Biochemist: This site on KaiB 1, from Bacteroidota, mixes hydrophobic side chains with loop backbone and charged groups. How does a 69-residue minibinder cover the greasy parts without leaving polar groups unpaired?

The target: MTNEEPGEVEKNGQEEVEFVLRLYVIGASSNSVRAITNLKDICETYIKGRYSLDIIDVYQQKEIAEAQQLIALPLLIKTFPLPERRLIGDMSDKDRVLRGLGIIV

The starting binder: QSLLERPERNYEEIVAFVEANPSEEGIAAFGNAIIGADFGEPLNFSAEEVRDFLEDQEKLLDILRELEQ

Computed backbone of the complex, before any changes:
Amino acid sequence: MTNEEPGEVEKNGQEEVEFVLRLYVIGASSNSVRAITNLKDICETYIKGRYSLDIIDVYQQKEIAEAQQLIALPLLIKTFPLPERRLIGDMSDKDRVLRGLGIIV
Amino acid sequence: QSLLERPERNYEEIVAFVEANPSEEGIAAFGNAIIGADFGEPLNFSAEEVRDFLEDQEKLLDILRELEQ
Repeated sequence: MTNEEPGEVEKNGQEEVEFVLRLYVIGASSNSVRAITNLKDICETYIKGRYSLDIIDVYQQKEIAEAQQLIALPLLIKTFPLPERRLIGDMSDKDRVLRGLGIIV
Repeated sequence: QSLLERPERNYEEIVAFVEANPSEEGIAAFGNAIIGADFGEPLNFSAEEVRDFLEDQEKLLDILRELEQ
């Protein structure tokens, strides 16, 4: 009788990134701090290990406001999976964020 | 042309509304409608969140104006 090892491959040569996210904020404003905290919580709760998140402070990279056509902040942009989605605010409405990201709960 | 046109108008409209109608419910409703229109859905900001948004918007508008020069 041969037992298989549990199939816990370390997976990981490559993590499977299903969501590519950027969060644009402006300094340490109240909305910026809340957006960061809330979005990290959502991602770790619902898509842990399946996302890439980059947080960009527009004060540190002012030219990106024009390059990415940033007309309101804080702004979450999901570039993958398509279609691109843009969500404004501090991400406190978790249901709205989940719908915007296409996360099926 | 301009990346500034709509966010400046939105900012000025919300500020003018706040100056004319001080109720917290009014501020929230108007701010949510104006800001949400750019993103295709209504938002659920409180009046305090609308005011926080305006502070961020003022800073963003300053950056966009600088870039247009």

Structural biologist: We can compare each round of mutations with the baseline, the best design so far. All structures and binding changes here are computed predictions, not observations.

Biochemist: What does K59L+L67V do in the binder's third helix?

Structural biologist: It is predicted to bind worse. Leucine at 59 keeps target I26 but loses Y59, while position 67 trades target E63 for K62. Either mutation could be responsible, and neither is kept.

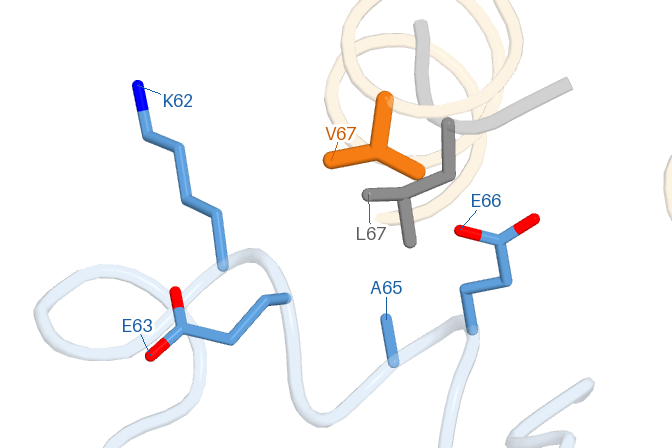
L67V beside target K62, E63, A65 and E66, with the old side chain gray, the new one orange and target residues blue. The close-ups each come from a single predicted structure, whose polar contacts are dashed; the discussion ignores those that don't recur across predictions.

Biochemist: And P7V, in the first helix?

Structural biologist: Predicted binding is better, so V7 enters the baseline. Both residues touch target I71, but binder F39 now reaches it too. Valine restores a backbone NH, which may suit the helix better.

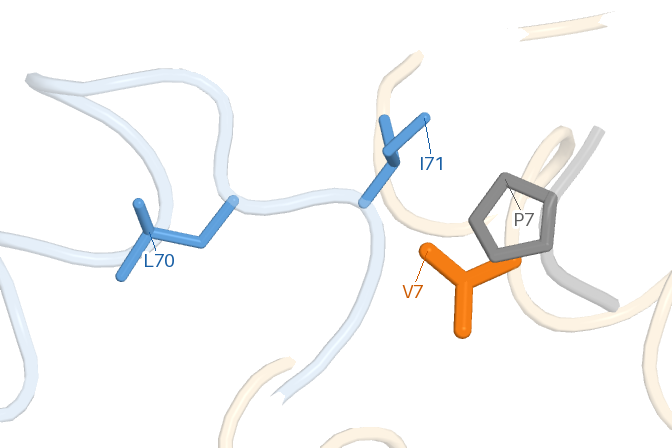
P7V near target L70 and I71.

Biochemist: What about F39W+E66Q+L67A?

Structural biologist: That is predicted to bind worse. Tryptophan in the second helix adds target L87, but Q66 gives up a salt bridge to target K62, and A67 loses target K62, E63 and E66. Those losses may outweigh the larger ring.

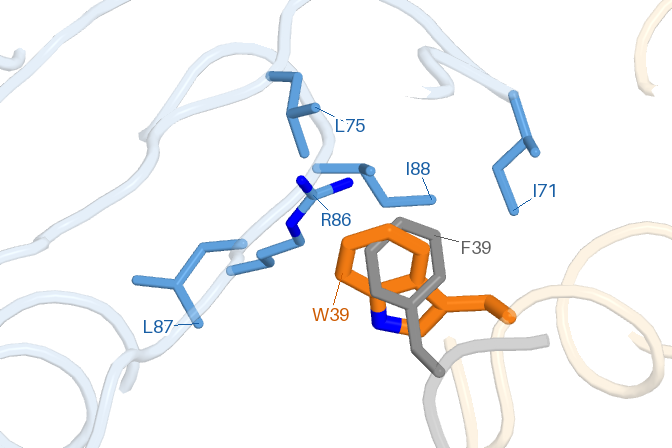
F39W among target I71, L75, R86, L87 and I88.

Biochemist: How does N10M+D62E fare?

Structural biologist: The pair is predicted to bind better, and both carry forward. Methionine in the first helix reaches target I71, where asparagine had no stable partner. Position 62 makes no lasting contact either way, so M10 is the likelier contributor, though it is not isolated.

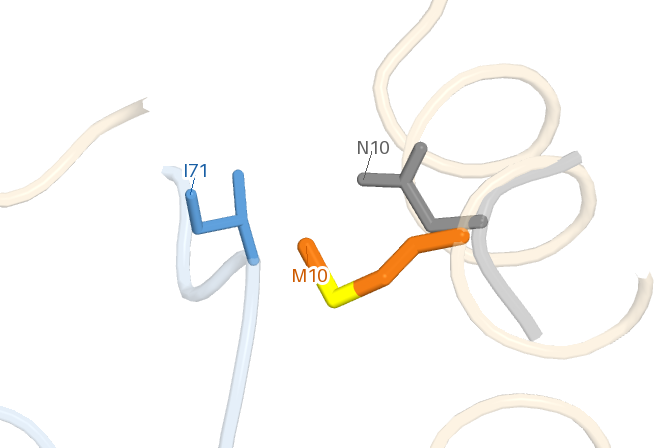
N10M beside target I71.

Biochemist: And F45M+Q57W+I63W?

Structural biologist: Far worse binding is predicted. M45, in a binder loop, leaves target G89. W57 keeps a hydrogen bond to the target backbone at I71 but loses the one at L73. Although W63 bonds to the backbone of target V58, the salt bridge to target K62 disappears.

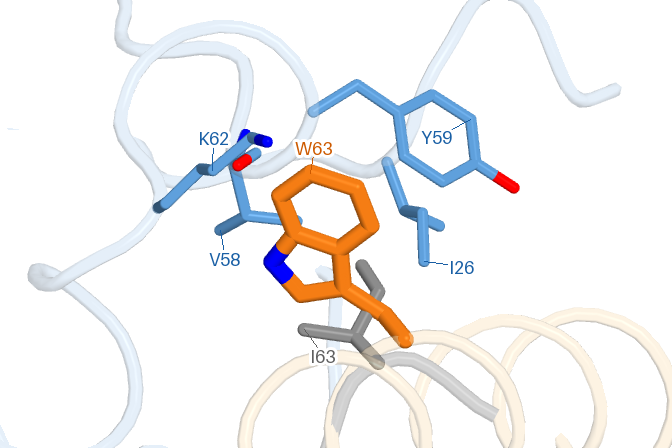
I63W with target I26, V58, Y59 and K62.

Biochemist: What does K59L do alone?

Structural biologist: It is predicted to bind worse. Again target I26 stays in contact and Y59 drops out. Lysine's long carbon chain probably spans a distance that leucine cannot.

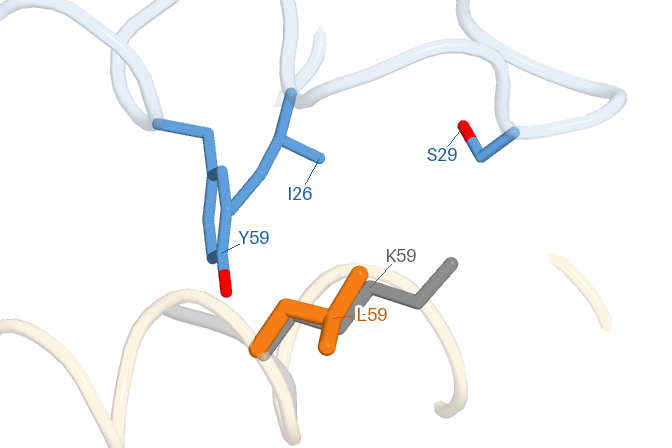
K59L near target I26, S29 and Y59.

Biochemist: And I63V, one turn along?

Structural biologist: Predicted binding is about the same, and the baseline stands. Valine still meets target V58, Y59 and K62, so isoleucine's extra carbon seems dispensable.

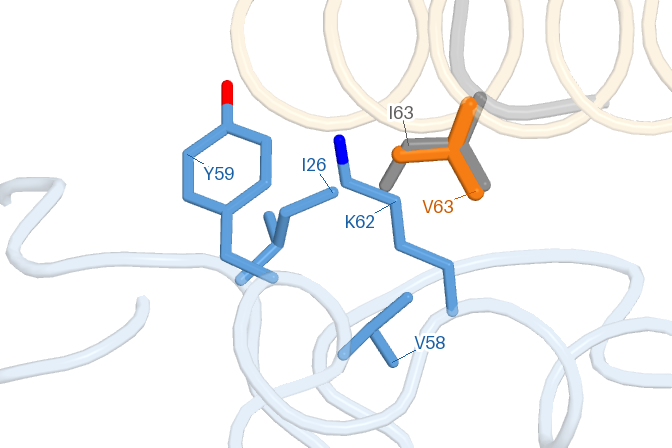
I63V facing target I26, V58, Y59 and K62.

Biochemist: What happens with Q57V?

Structural biologist: The prediction is worse binding. From the third helix, glutamine hydrogen-bonds to the backbone of target I71 and L73 and rests against A72. Valine, short and nonpolar, does none of this, probably leaving those backbone groups unpaired.

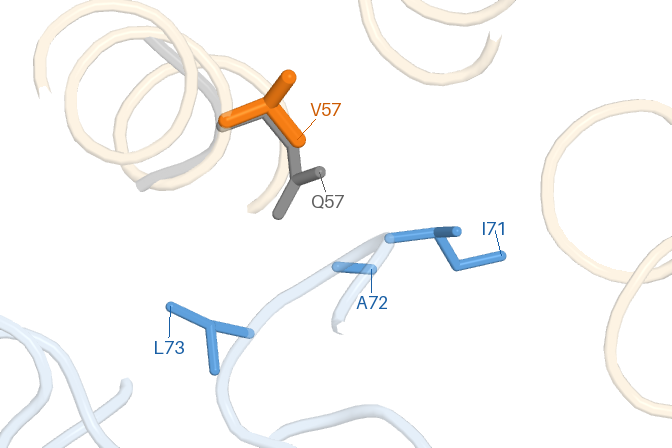
Q57V beside target I71, A72 and L73.

Biochemist: And F39L+L67I?

Structural biologist: This variant is predicted to bind worse. F39 spans target I71, A72, L75, R86 and I88, whereas leucine retains only I71 and I88. I67 keeps target E66 but loses K62 and E63. Packing thins in both places, so either could matter.

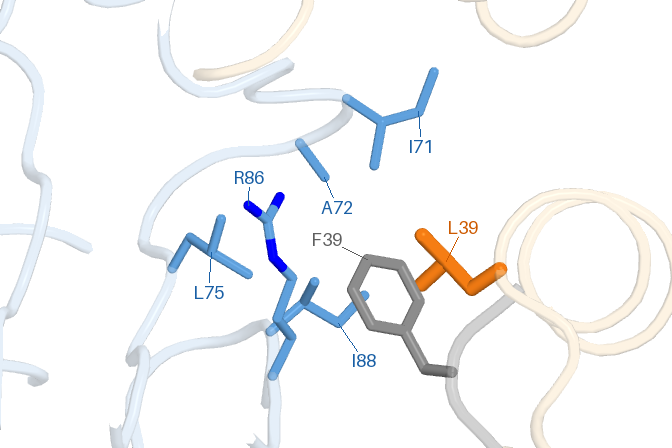
F39L among target I71, A72, L75, R86 and I88.

Biochemist: How about E41Q+K59L?

Structural biologist: Predicted binding is essentially unchanged, so neither is adopted. L59 again loses target Y59. In the binder loop, E41 only grazes target R85 and R96, while Q41 hydrogen-bonds to the backbone of target R86. That bond may offset the leucine's cost.

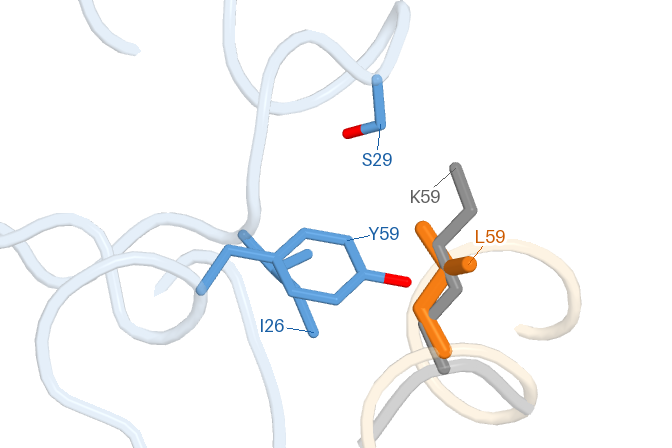
K59L, from E41Q+K59L, near target I26, S29 and Y59.

Biochemist: What does F39L+Q57I give?

Structural biologist: A design predicted to bind worse. L39 again reaches only target I71 and I88, and isoleucine cannot replace glutamine's hydrogen bonds to the target loop. This fits the earlier rounds at both positions.

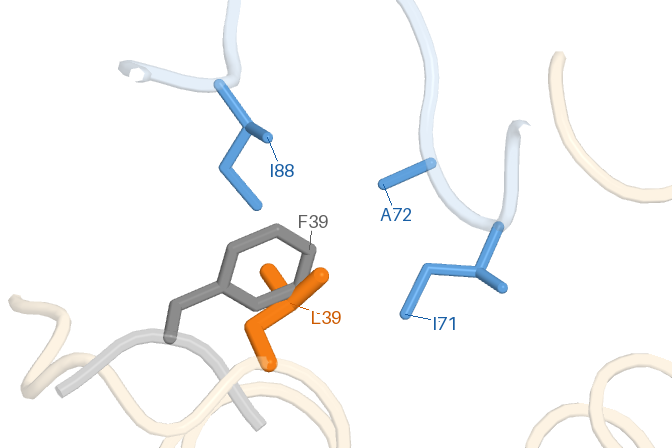
F39L near target I71, A72 and I88, with the old binder laid onto the new pose.

Biochemist: And F53A, in the third helix?

Structural biologist: It is predicted to bind far worse. The phenyl ring lies against target A72 and I88, while alanine merely brushes target N31. Removing the ring probably leaves a hydrophobic gap in the interface.

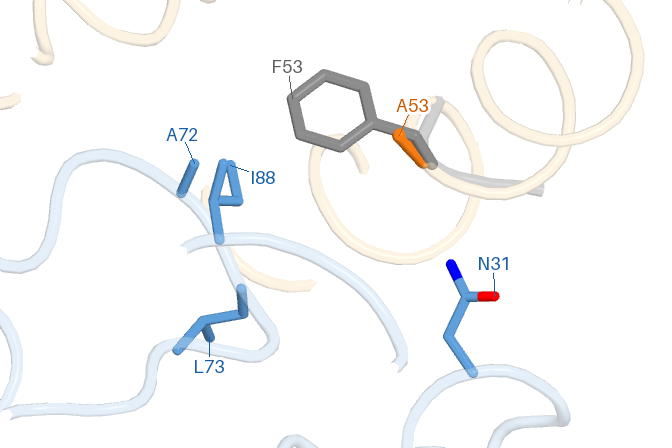
F53A with target N31, A72, L73 and I88.

Biochemist: What about Q57D+I63Q?

Structural biologist: Predicted binding is far worse. The binder cannot be placed reliably, so there are no new contacts to explain it. Plausibly, a short, charged aspartate suits the target backbone poorly, and glutamine is too polar to lie against target V58 and Y59.

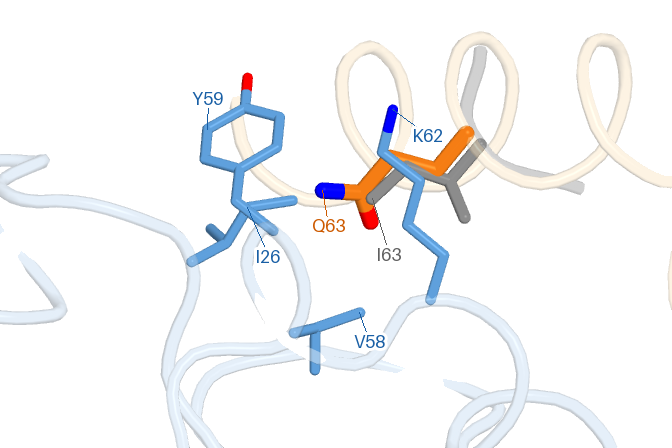
I63Q near target I26, V58, Y59 and K62, with the variant laid onto the earlier design's pose.

Biochemist: And V7F+D38P+F39I?

Structural biologist: Together they are predicted to bind far worse. All three original residues lie against target I71. Now F7 only skims it, P38 has no stable partner, and I39 retains just target I88. Proline may also distort the second helix.

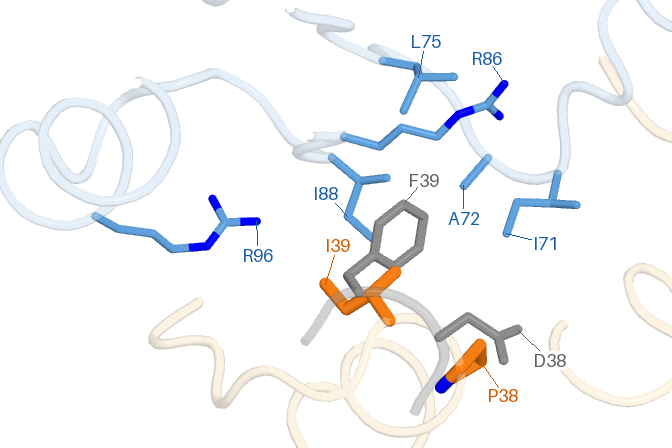
D38P+F39I beside target I71, A72, L75, R86, I88 and R96.

Biochemist: What does R6K do?

Structural biologist: It leaves predicted binding about level, and R6 stays. Arginine in the first helix leans on target I71 and lysine hardly does, suggesting that this contact contributes little.

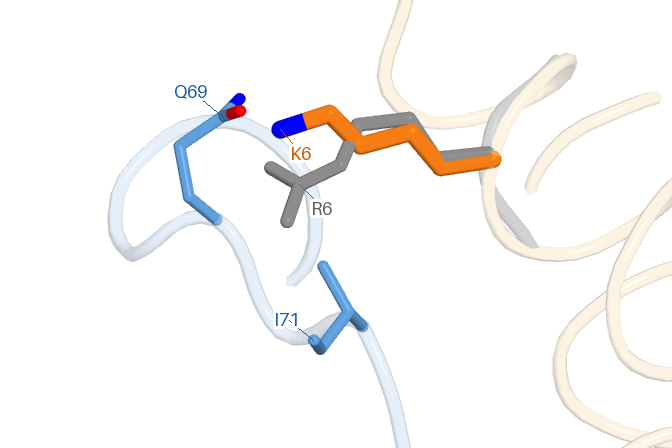
R6K near target Q69 and I71.

Biochemist: And V7M+L60I?

Structural biologist: The pair is predicted to bind far worse. M7 still touches target I71, but I60 loses target A72 while keeping L73. Binder F39 and F53 also lose target I71 and I88, respectively. Branching nearer the backbone at 60, or extra length at 7, may shift how the helices sit.

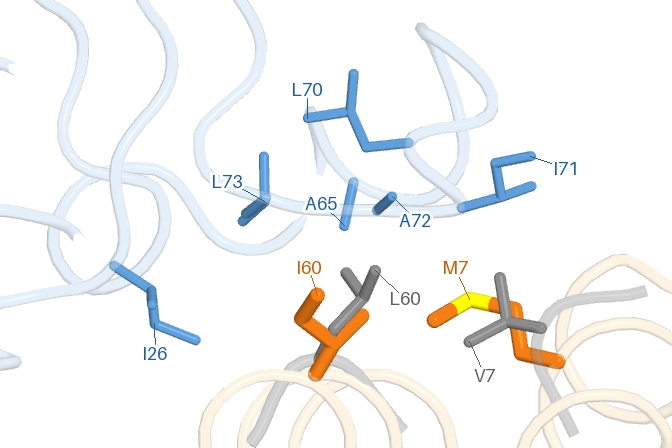
V7M+L60I with target I26, A65, L70, I71, A72 and L73.

Biochemist: What about V15K+E49Q+I63V?

Structural biologist: It is predicted to bind better and becomes the baseline. E49, in the third helix, puts a negative charge near target D90, whereas neutral Q49 hydrogen-bonds to target D90 and S92. Position 15 has no steady contact, and V63 keeps the same partners and changed little alone. E49Q is therefore the likeliest cause, though not isolated.

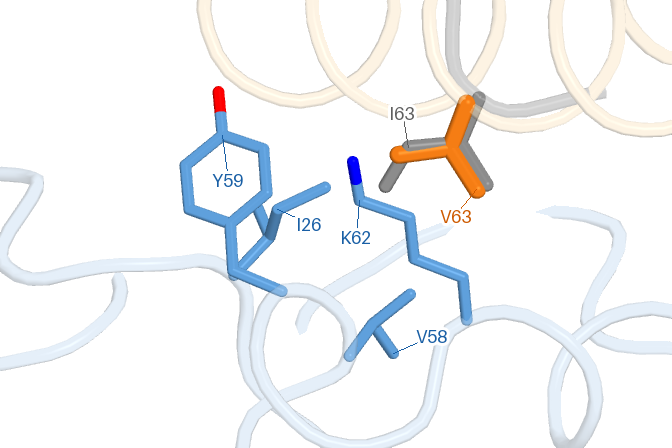
I63V, from V15K+E49Q+I63V, facing target I26, V58, Y59 and K62.

Biochemist: Which design is best overall?

Structural biologist: The one carrying P7V+N10M+V15K+E49Q+D62E+I63V. It is predicted to bind far better than the start, with a confidently modelled interface, although M10 no longer shows a steady target contact.

Its sequence: QSLLERVERMYEEIKAFVEANPSEEGIAAFGNAIIGADFGEPLNFSAEQVRDFLEDQEKLLEVLRELEQ

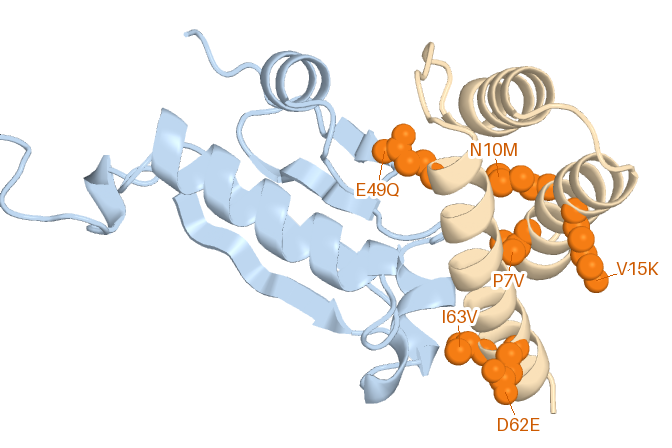
The final complex, with the target pale blue, the binder pale orange and side chains that differ from the start as orange spheres.

Biochemist: So what does this target want from a binder?

Structural biologist: The predictions favor hydrophobic cover over target I71, A72 and I88, supplied by binder F39 and F53, with V7 and L60 alongside. They favor glutamine at 57 to pair with the target's loop backbone, and probably a neutral amide at 49 beside target D90. Lysine at 59 reaches target Y59, and either valine or isoleucine serves at 63. The best design also keeps binder E66 and L67 against target K62.

They argue against removing the ring at 53, making 57 nonpolar, or putting leucine at 59 on its own. Less certainly, since those mutations come in combinations, avoid replacing F39, L60 or L67, adding proline to the second helix, or leaving an acid next to target D90.